# Shaping a nanobody against ribosomal protein uL18

How can one binder suit a surface where positive and negative charges sit side by side? This site on the large ribosomal subunit protein uL18 combines a helix bearing both kinds of charge with loops that offer aromatic rings and exposed backbone.

Target sequence: MKVDRKTATHRRHQRIRRKIAGTPEQPRLAVYRSNRHIYAQVIDDVHQRTLVAASTLEAPLRSGEEGTATCEAATAVGRLVAERAKEKGITAVVFDRGGKLYHGRVKAVADAAREAGLDF

Starting nanobody: QVQLVESGGGLVQPGGSLRLSCAASGITFSGKFVGWYRQAPGKQRELVARSSSSGILYYADSVKGRFTISRDNDKSTVYLQMNSLKPEDTAVYYCNIIYEDDDGYNELRSWGQGTQVTVSS

All structures and binding outcomes here come from computation, and none has been measured. Residues are numbered sequentially along each chain, without an antibody numbering scheme. Every mutation is in the nanobody, whose binding loops are CDR1, CDR2 and CDR3. Each design is built on and compared with the working design, the best so far.

## Design 1

Q: In CDR3, Tyr105 rests on target Leu101 and forms a backbone hydrogen bond with target Tyr102. What does mutating tyrosine 105 to aspartate do?

A: Predicted binding is about the same, so the working design stays. Aspartate keeps both contacts, suggesting that the ring is dispensable here.

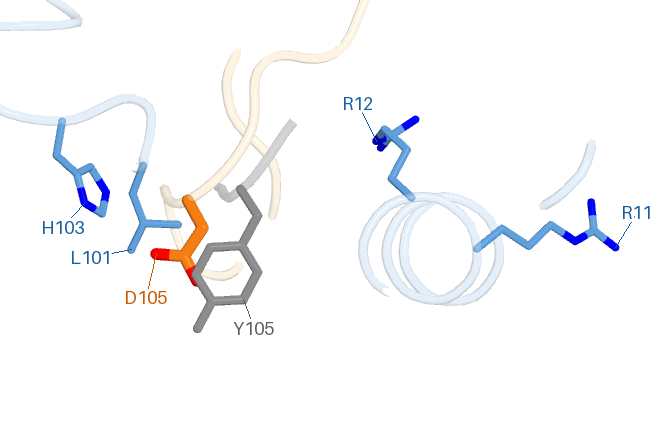
Tyrosine 105 to aspartate near target Leu101 and His103, with the old side chain gray, the new one orange and target residues blue. These views use one predicted model apiece and draw its polar contacts as dashes; the text follows the consensus of the predictions, so the two can differ.

## Design 2

Q: In CDR2, Arg50 hydrogen-bonds to the backbone of target Leu118 and Phe120, and Ser52 and Ser54 to target Glu115. Glu107 in CDR3 contacts target Tyr102 and Arg114. What follows from arginine 50 to phenylalanine, serine 52 to glycine, serine 54 to aspartate and glutamate 107 to aspartate?

A: The design is predicted to bind far worse and is dropped. No reliable complex emerges. Lost hydrogen bond donors and a new acid near target Glu115 are plausible causes, but cannot be separated.

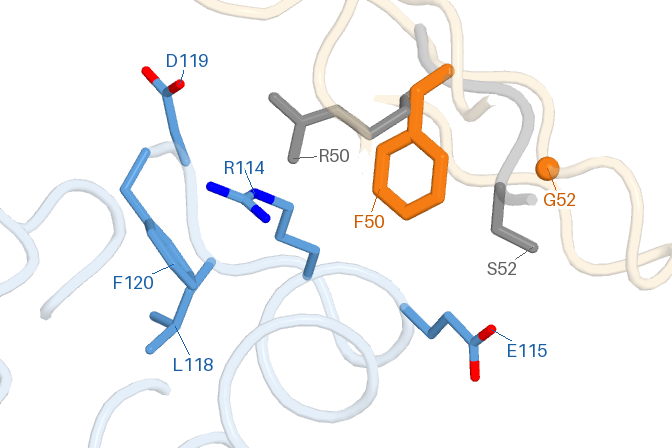
Arginine 50 to phenylalanine and serine 52 to glycine, overlaid on the earlier pose beside target Arg114, Glu115 and Leu118.

## Design 3

Q: Phe29 in CDR1 makes no lasting target contact. How does phenylalanine 29 to isoleucine fare?

A: Binding is predicted to change little, and the mutation is left out. Isoleucine also stays clear of the target, which probably explains why.

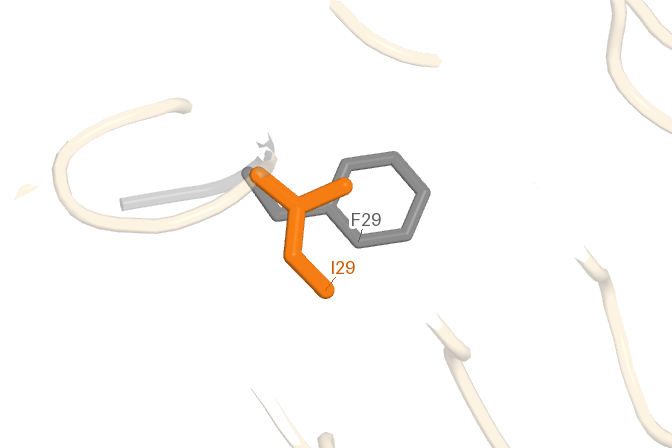
Phenylalanine 29 to isoleucine, with no target residue close enough to draw.

## Design 4

Q: Gly104 in CDR3 grazes target Tyr102 and His103. What about glycine 104 to phenylalanine?

A: The design is predicted to bind about equally well and is not adopted. The ring settles against target His103, a contact that apparently adds little.

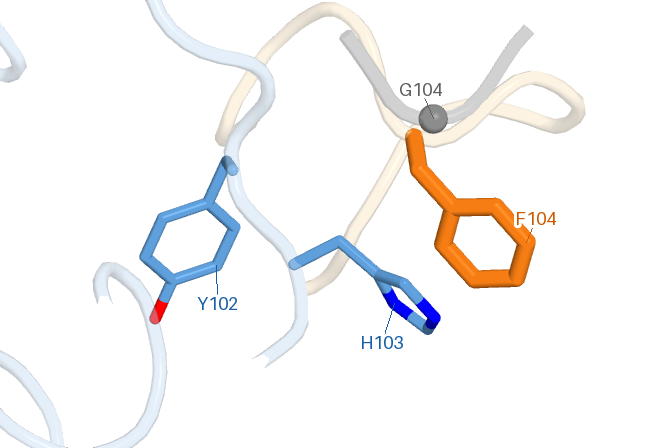
Glycine 104 to phenylalanine beside target Tyr102 and His103.

## Design 5

Q: Ile98 in CDR3 lies against Arg114 of the target helix. What does isoleucine 98 to serine do?

A: Far worse binding is predicted, and the working design stands. The binder's placement becomes uncertain. Arginine has a hydrocarbon stem beneath its charged tip, and small, polar serine probably cannot cover it as isoleucine does.

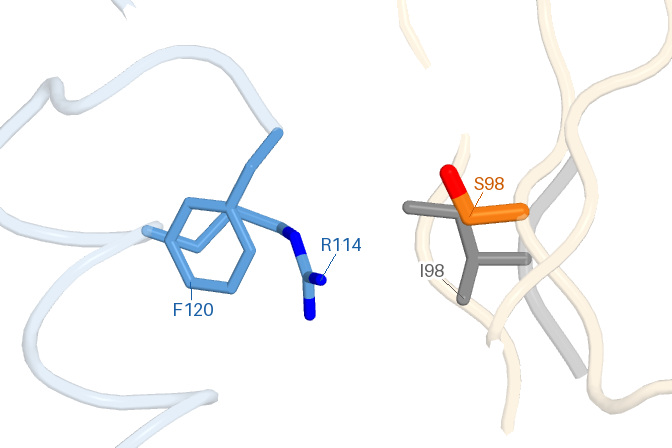
Isoleucine 98 to serine near target Arg114 and Phe120.

## Design 6

Q: Arg50 bonds to the backbone of target Leu118 and Phe120 while sitting near the like charge of target Arg114. What happens with arginine 50 to lysine?

A: This design is predicted to bind far worse and is discarded. It has no dependable binding arrangement. Lysine preserves the charge, so the likely loss is arginine's flat guanidinium group, which can reach several backbone oxygens at once.

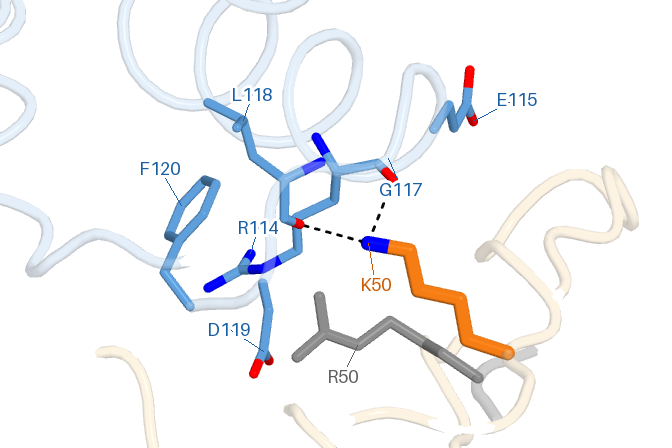
Arginine 50 to lysine near target Arg114, Leu118, Asp119 and Phe120.

## Design 7

Q: Asp103 in CDR3 has no persistent target contact. How does aspartate 103 to leucine compare?

A: The prediction is essentially unchanged, so aspartate remains. Leucine finds no steady partner either. Binder Glu100 gains a salt bridge to target Lys107, without evident benefit.

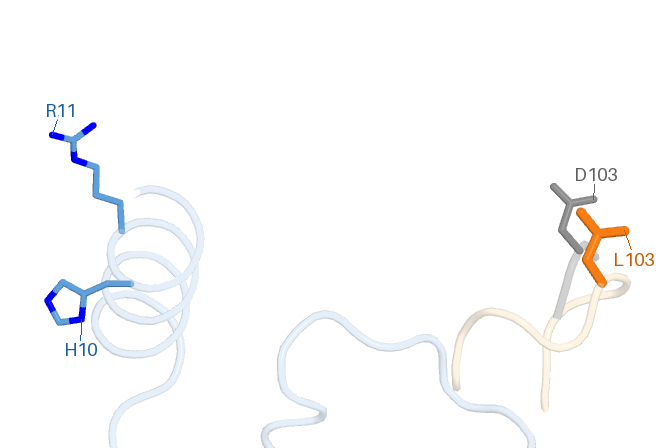
Aspartate 103 to leucine, with target His10 and Arg11.

## Design 8

Q: Glu107 packs against and hydrogen-bonds to target Tyr102, and forms a salt bridge with target Arg114. What comes of glutamate 107 to proline?

A: It is predicted to bind better and becomes the working design. Proline keeps only the Tyr102 packing. Binder Tyr58 gains contact with target Ala116, binder Arg109 trades its hydrogen bond to target Phe120 for a salt bridge with target Asp119, and binder Ser54 loses its bond to target Glu115. Proline may stiffen CDR3 enough to outweigh the lost polar contacts.

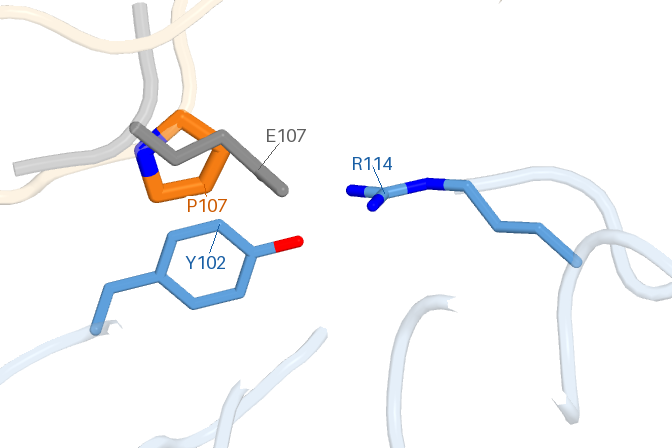
Glutamate 107 to proline beside target Tyr102 and Arg114.

## Design 9

Q: Arg50 now contacts target Arg114, Leu118 and Asp119. In CDR3, Glu100 pairs with target Lys107, Gly104 brushes target Leu101 and Tyr102, and Arg109 meets target Asp119 and Phe120. What results from arginine 50 to histidine, glutamate 100 to glutamine, glycine 104 to tyrosine and arginine 109 to tryptophan?

A: Predicted binding is far worse, and none is kept. The complex cannot be modelled with confidence. Three salt-bridging residues go at once; design 6 makes Arg50 a suspect, though not a proven cause.

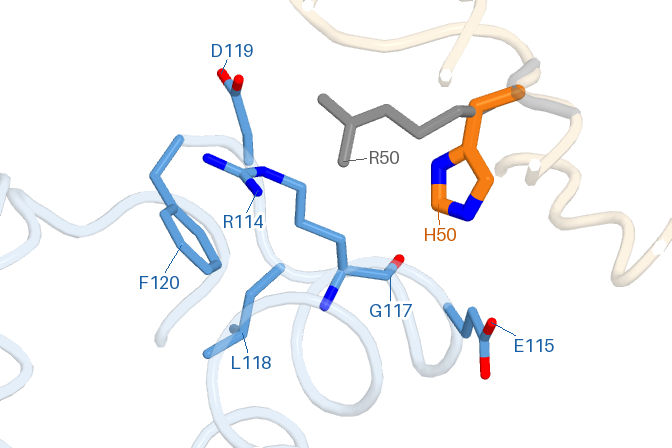
Arginine 50 to histidine, overlaid on the earlier pose near target Arg114, Leu118 and Asp119.

## Design 10

Q: Phe33 in CDR1 covers target Asp111, Arg114 and Glu115. In CDR2, Ser52 bonds to target Glu115, Ser54 skims it, and Tyr58 lies on target Ala116 and Gly117. What about phenylalanine 33 to tyrosine, serine 52 to methionine, serine 54 to valine and tyrosine 58 to asparagine?

A: The set is predicted to bind far worse and is rejected. No trustworthy pose is found. Larger side chains may crowd the helix while asparagine gives up packing, but no mutation is tested alone.

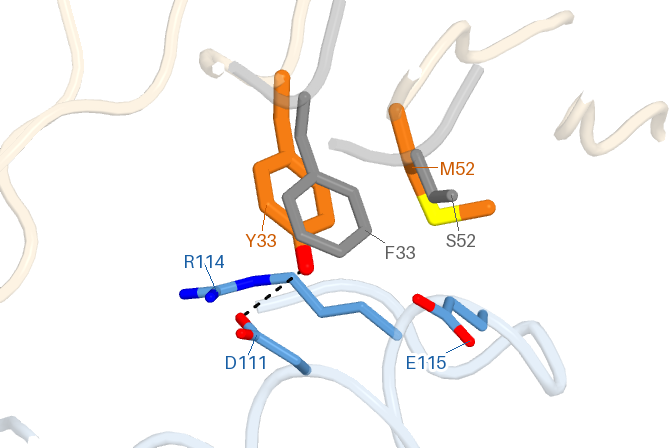
Phenylalanine 33 to tyrosine and serine 52 to methionine by target Asp111, Arg114 and Glu115.

## Design 11

Q: Ser53 in CDR2 only just reaches target Asp111. What does serine 53 to proline do?

A: Better binding is predicted, making this the working design. Proline has no steady target contact, so contacts do not explain the gain. It may hold CDR2 in a useful shape.

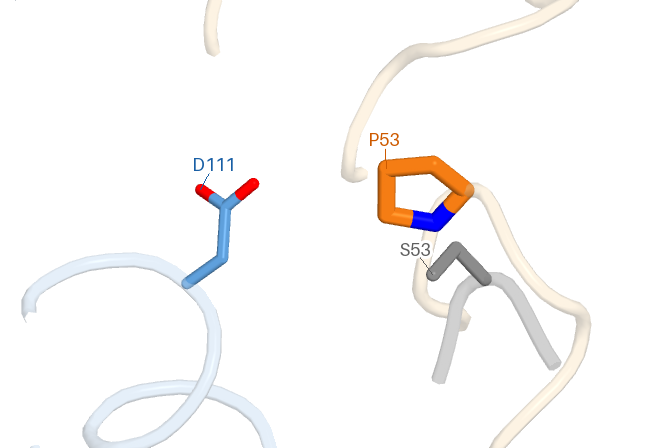
Serine 53 to proline near target Asp111.

## Design 12

Q: Phe29 remains off the interface, Ile56 in CDR2 leans on target Glu115, Glu100 lies on target Tyr102, and Tyr105 touches target Leu101 and bonds through backbone to target Arg97. What follows from phenylalanine 29 to isoleucine, isoleucine 56 to arginine, glutamate 100 to aspartate and tyrosine 105 to aspartate?

A: The combination is predicted to bind better, and all four enter the working design. Arg56 forms a salt bridge with target Glu115 despite nearby target Arg79, and Asp105 forms one with target Arg97. Asp100 makes only slight contact, and Ile29 none.

Binder Arg50 and Gly104 gain hydrogen bonds to the backbone of target Arg114 and Tyr102, respectively. Arg50 loses its salt bridge, and binder Ser52 and Asn106 lose hydrogen bonds. The new charge pairs may drive the gain, but this design cannot assign credit.

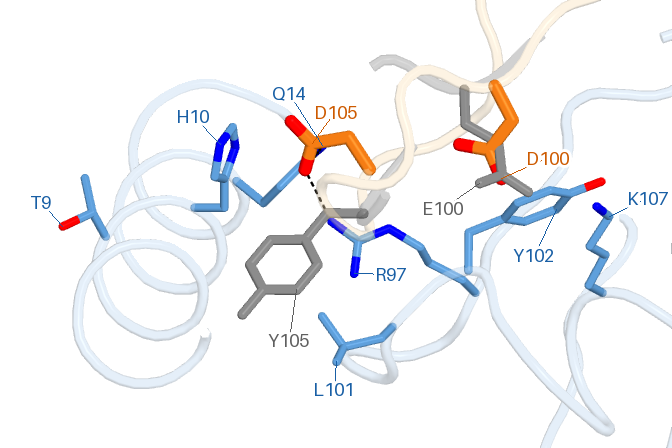
Tyrosine 105 to aspartate and glutamate 100 to aspartate near target Arg97, Leu101, Tyr102 and Lys107.

## Design 13

Q: Arg50 bonds to the backbone of target Arg114 and Leu118, and Gly104 to that of target Tyr102. Asp103 is free, and Asn106 in CDR3 grazes target Phe95, Arg97 and Tyr102. How do arginine 50 to tryptophan, aspartate 103 to tyrosine, glycine 104 to methionine and asparagine 106 to tyrosine fare?

A: Together they are predicted to bind far worse, so the working design holds. The docking is unreliable. Losing Arg50 could suffice, although added CDR3 bulk may contribute.

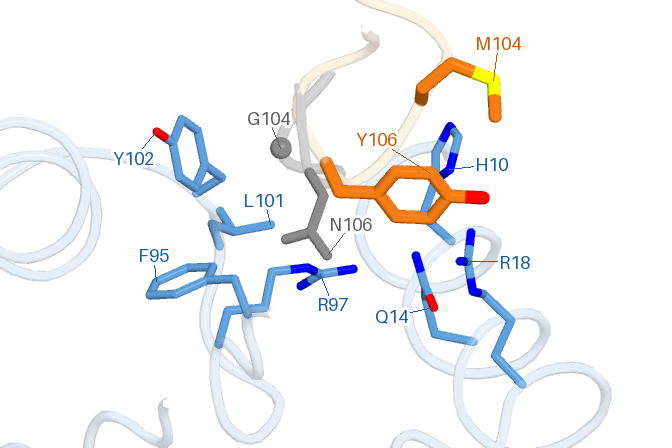
Asparagine 106 to tyrosine and glycine 104 to methionine, overlaid on the earlier pose near target Phe95, Arg97 and Tyr102.

## Design 14

Q: Asp105 forms a salt bridge with target Arg97. What does aspartate 105 to tyrosine do?

A: The reversal is predicted to bind worse, so aspartate stays. Tyrosine rests on target Leu101 without the bridge. In design 1, aspartate made no such bridge and brought no gain, suggesting that it helps only when the surrounding loop lets it reach Arg97.

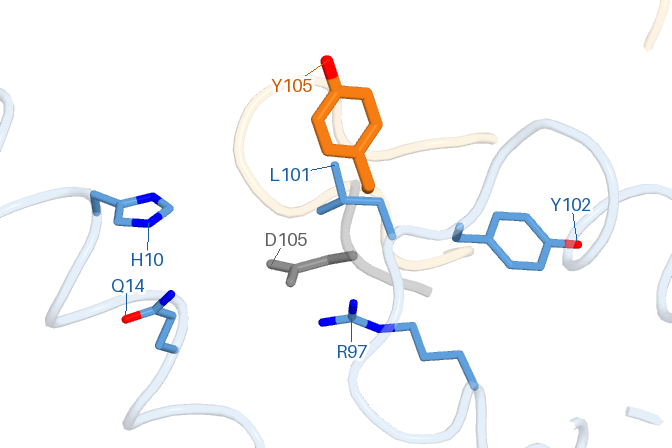
Aspartate 105 to tyrosine near target Arg97, Leu101 and Tyr102.

## Design 15

Q: Ser52 sits against target Glu115. What happens with serine 52 to asparagine?

A: Predicted binding is worse, and serine is retained. Asparagine still touches Glu115, and binder Asn106 regains a hydrogen bond to target Arg97, but binder Arg50 no longer packs against target Arg114. The larger side chain may disturb the fit along the helix.

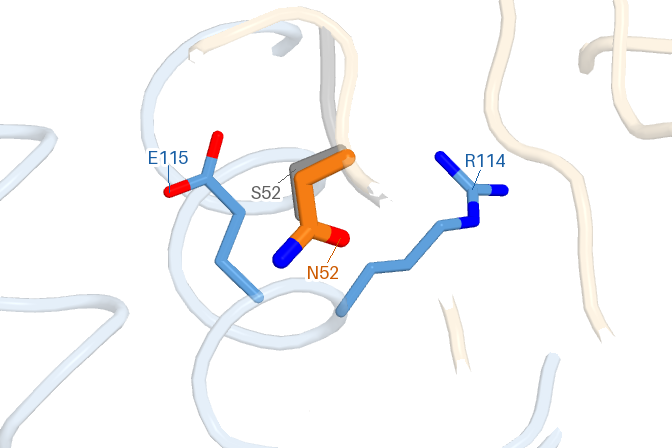
Serine 52 to asparagine beside target Arg114 and Glu115.

## Design 16

Q: Phe33 spans target Asp111, Arg114 and Glu115, Asp103 is free, Pro107 rests on target Tyr102, and Arg109 meets target Asp119 and Phe120. What results from phenylalanine 33 to isoleucine, aspartate 103 to alanine, proline 107 to valine and arginine 109 to lysine?

A: This design is predicted to bind far worse and is set aside. Ile33 reaches only target Arg114, Ala103 stays free, and Val107 still touches target Tyr102. Lys109 bonds to target Phe120's backbone without bridging to Asp119. Binder Gly104 and Asp105 lose their hydrogen bond and salt bridge. Reduced helix coverage and a looser CDR3 may share the blame.

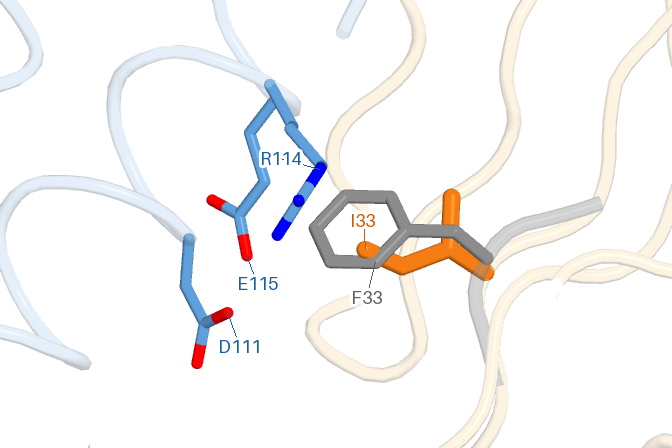
Phenylalanine 33 to isoleucine by target Asp111, Arg114 and Glu115.

## What the predictions favor

Design 12 is the best overall, predicted to bind far better than the start, with a confidently modelled interface. It carries Ile29, Pro53, Arg56, Asp100, Asp105 and Pro107.

Final sequence: QVQLVESGGGLVQPGGSLRLSCAASGITISGKFVGWYRQAPGKQRELVARSSPSGRLYYADSVKGRFTISRDNDKSTVYLQMNSLKPEDTAVYYCNIIYDDDDGDNPLRSWGQGTQVTVSS

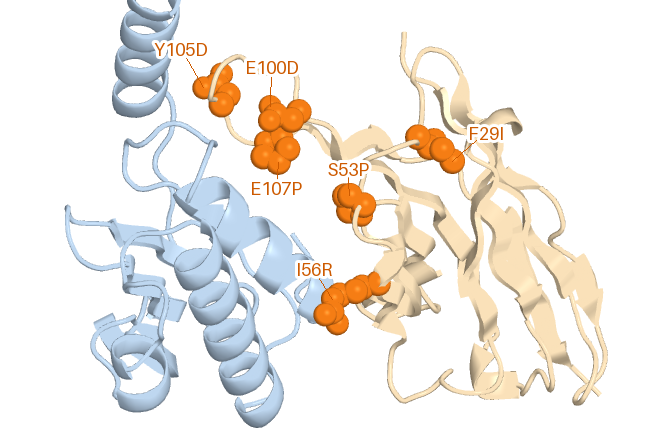
The final complex, with the target pale blue, the binder pale orange and side chains that differ from the start as orange spheres.

The predictions favor close packing around target Arg114 and Glu115. Single mutations support hydrophobic isoleucine at binder position 98, small serine at 52 and arginine at 50, which also bonds to the target backbone. Aromatic Phe33 and Tyr58 extend the packing, though neither was changed alone.

Around that core, the modelled interface pairs binder Asp105 with target Arg97, Arg56 with target Glu115, and Arg109 with target Asp119. Only the first pair has support from a single mutation, and its value depends on context. Framework Tyr37 also bonds to target Asp119 but is untested. Prolines at binder positions 53 and 107 are favored, perhaps for shaping their loops, while single changes at 29, 103 and 104 make little difference.

The predictions argue against replacing binder Arg50, even with lysine, making position 98 small and polar, or enlarging position 52.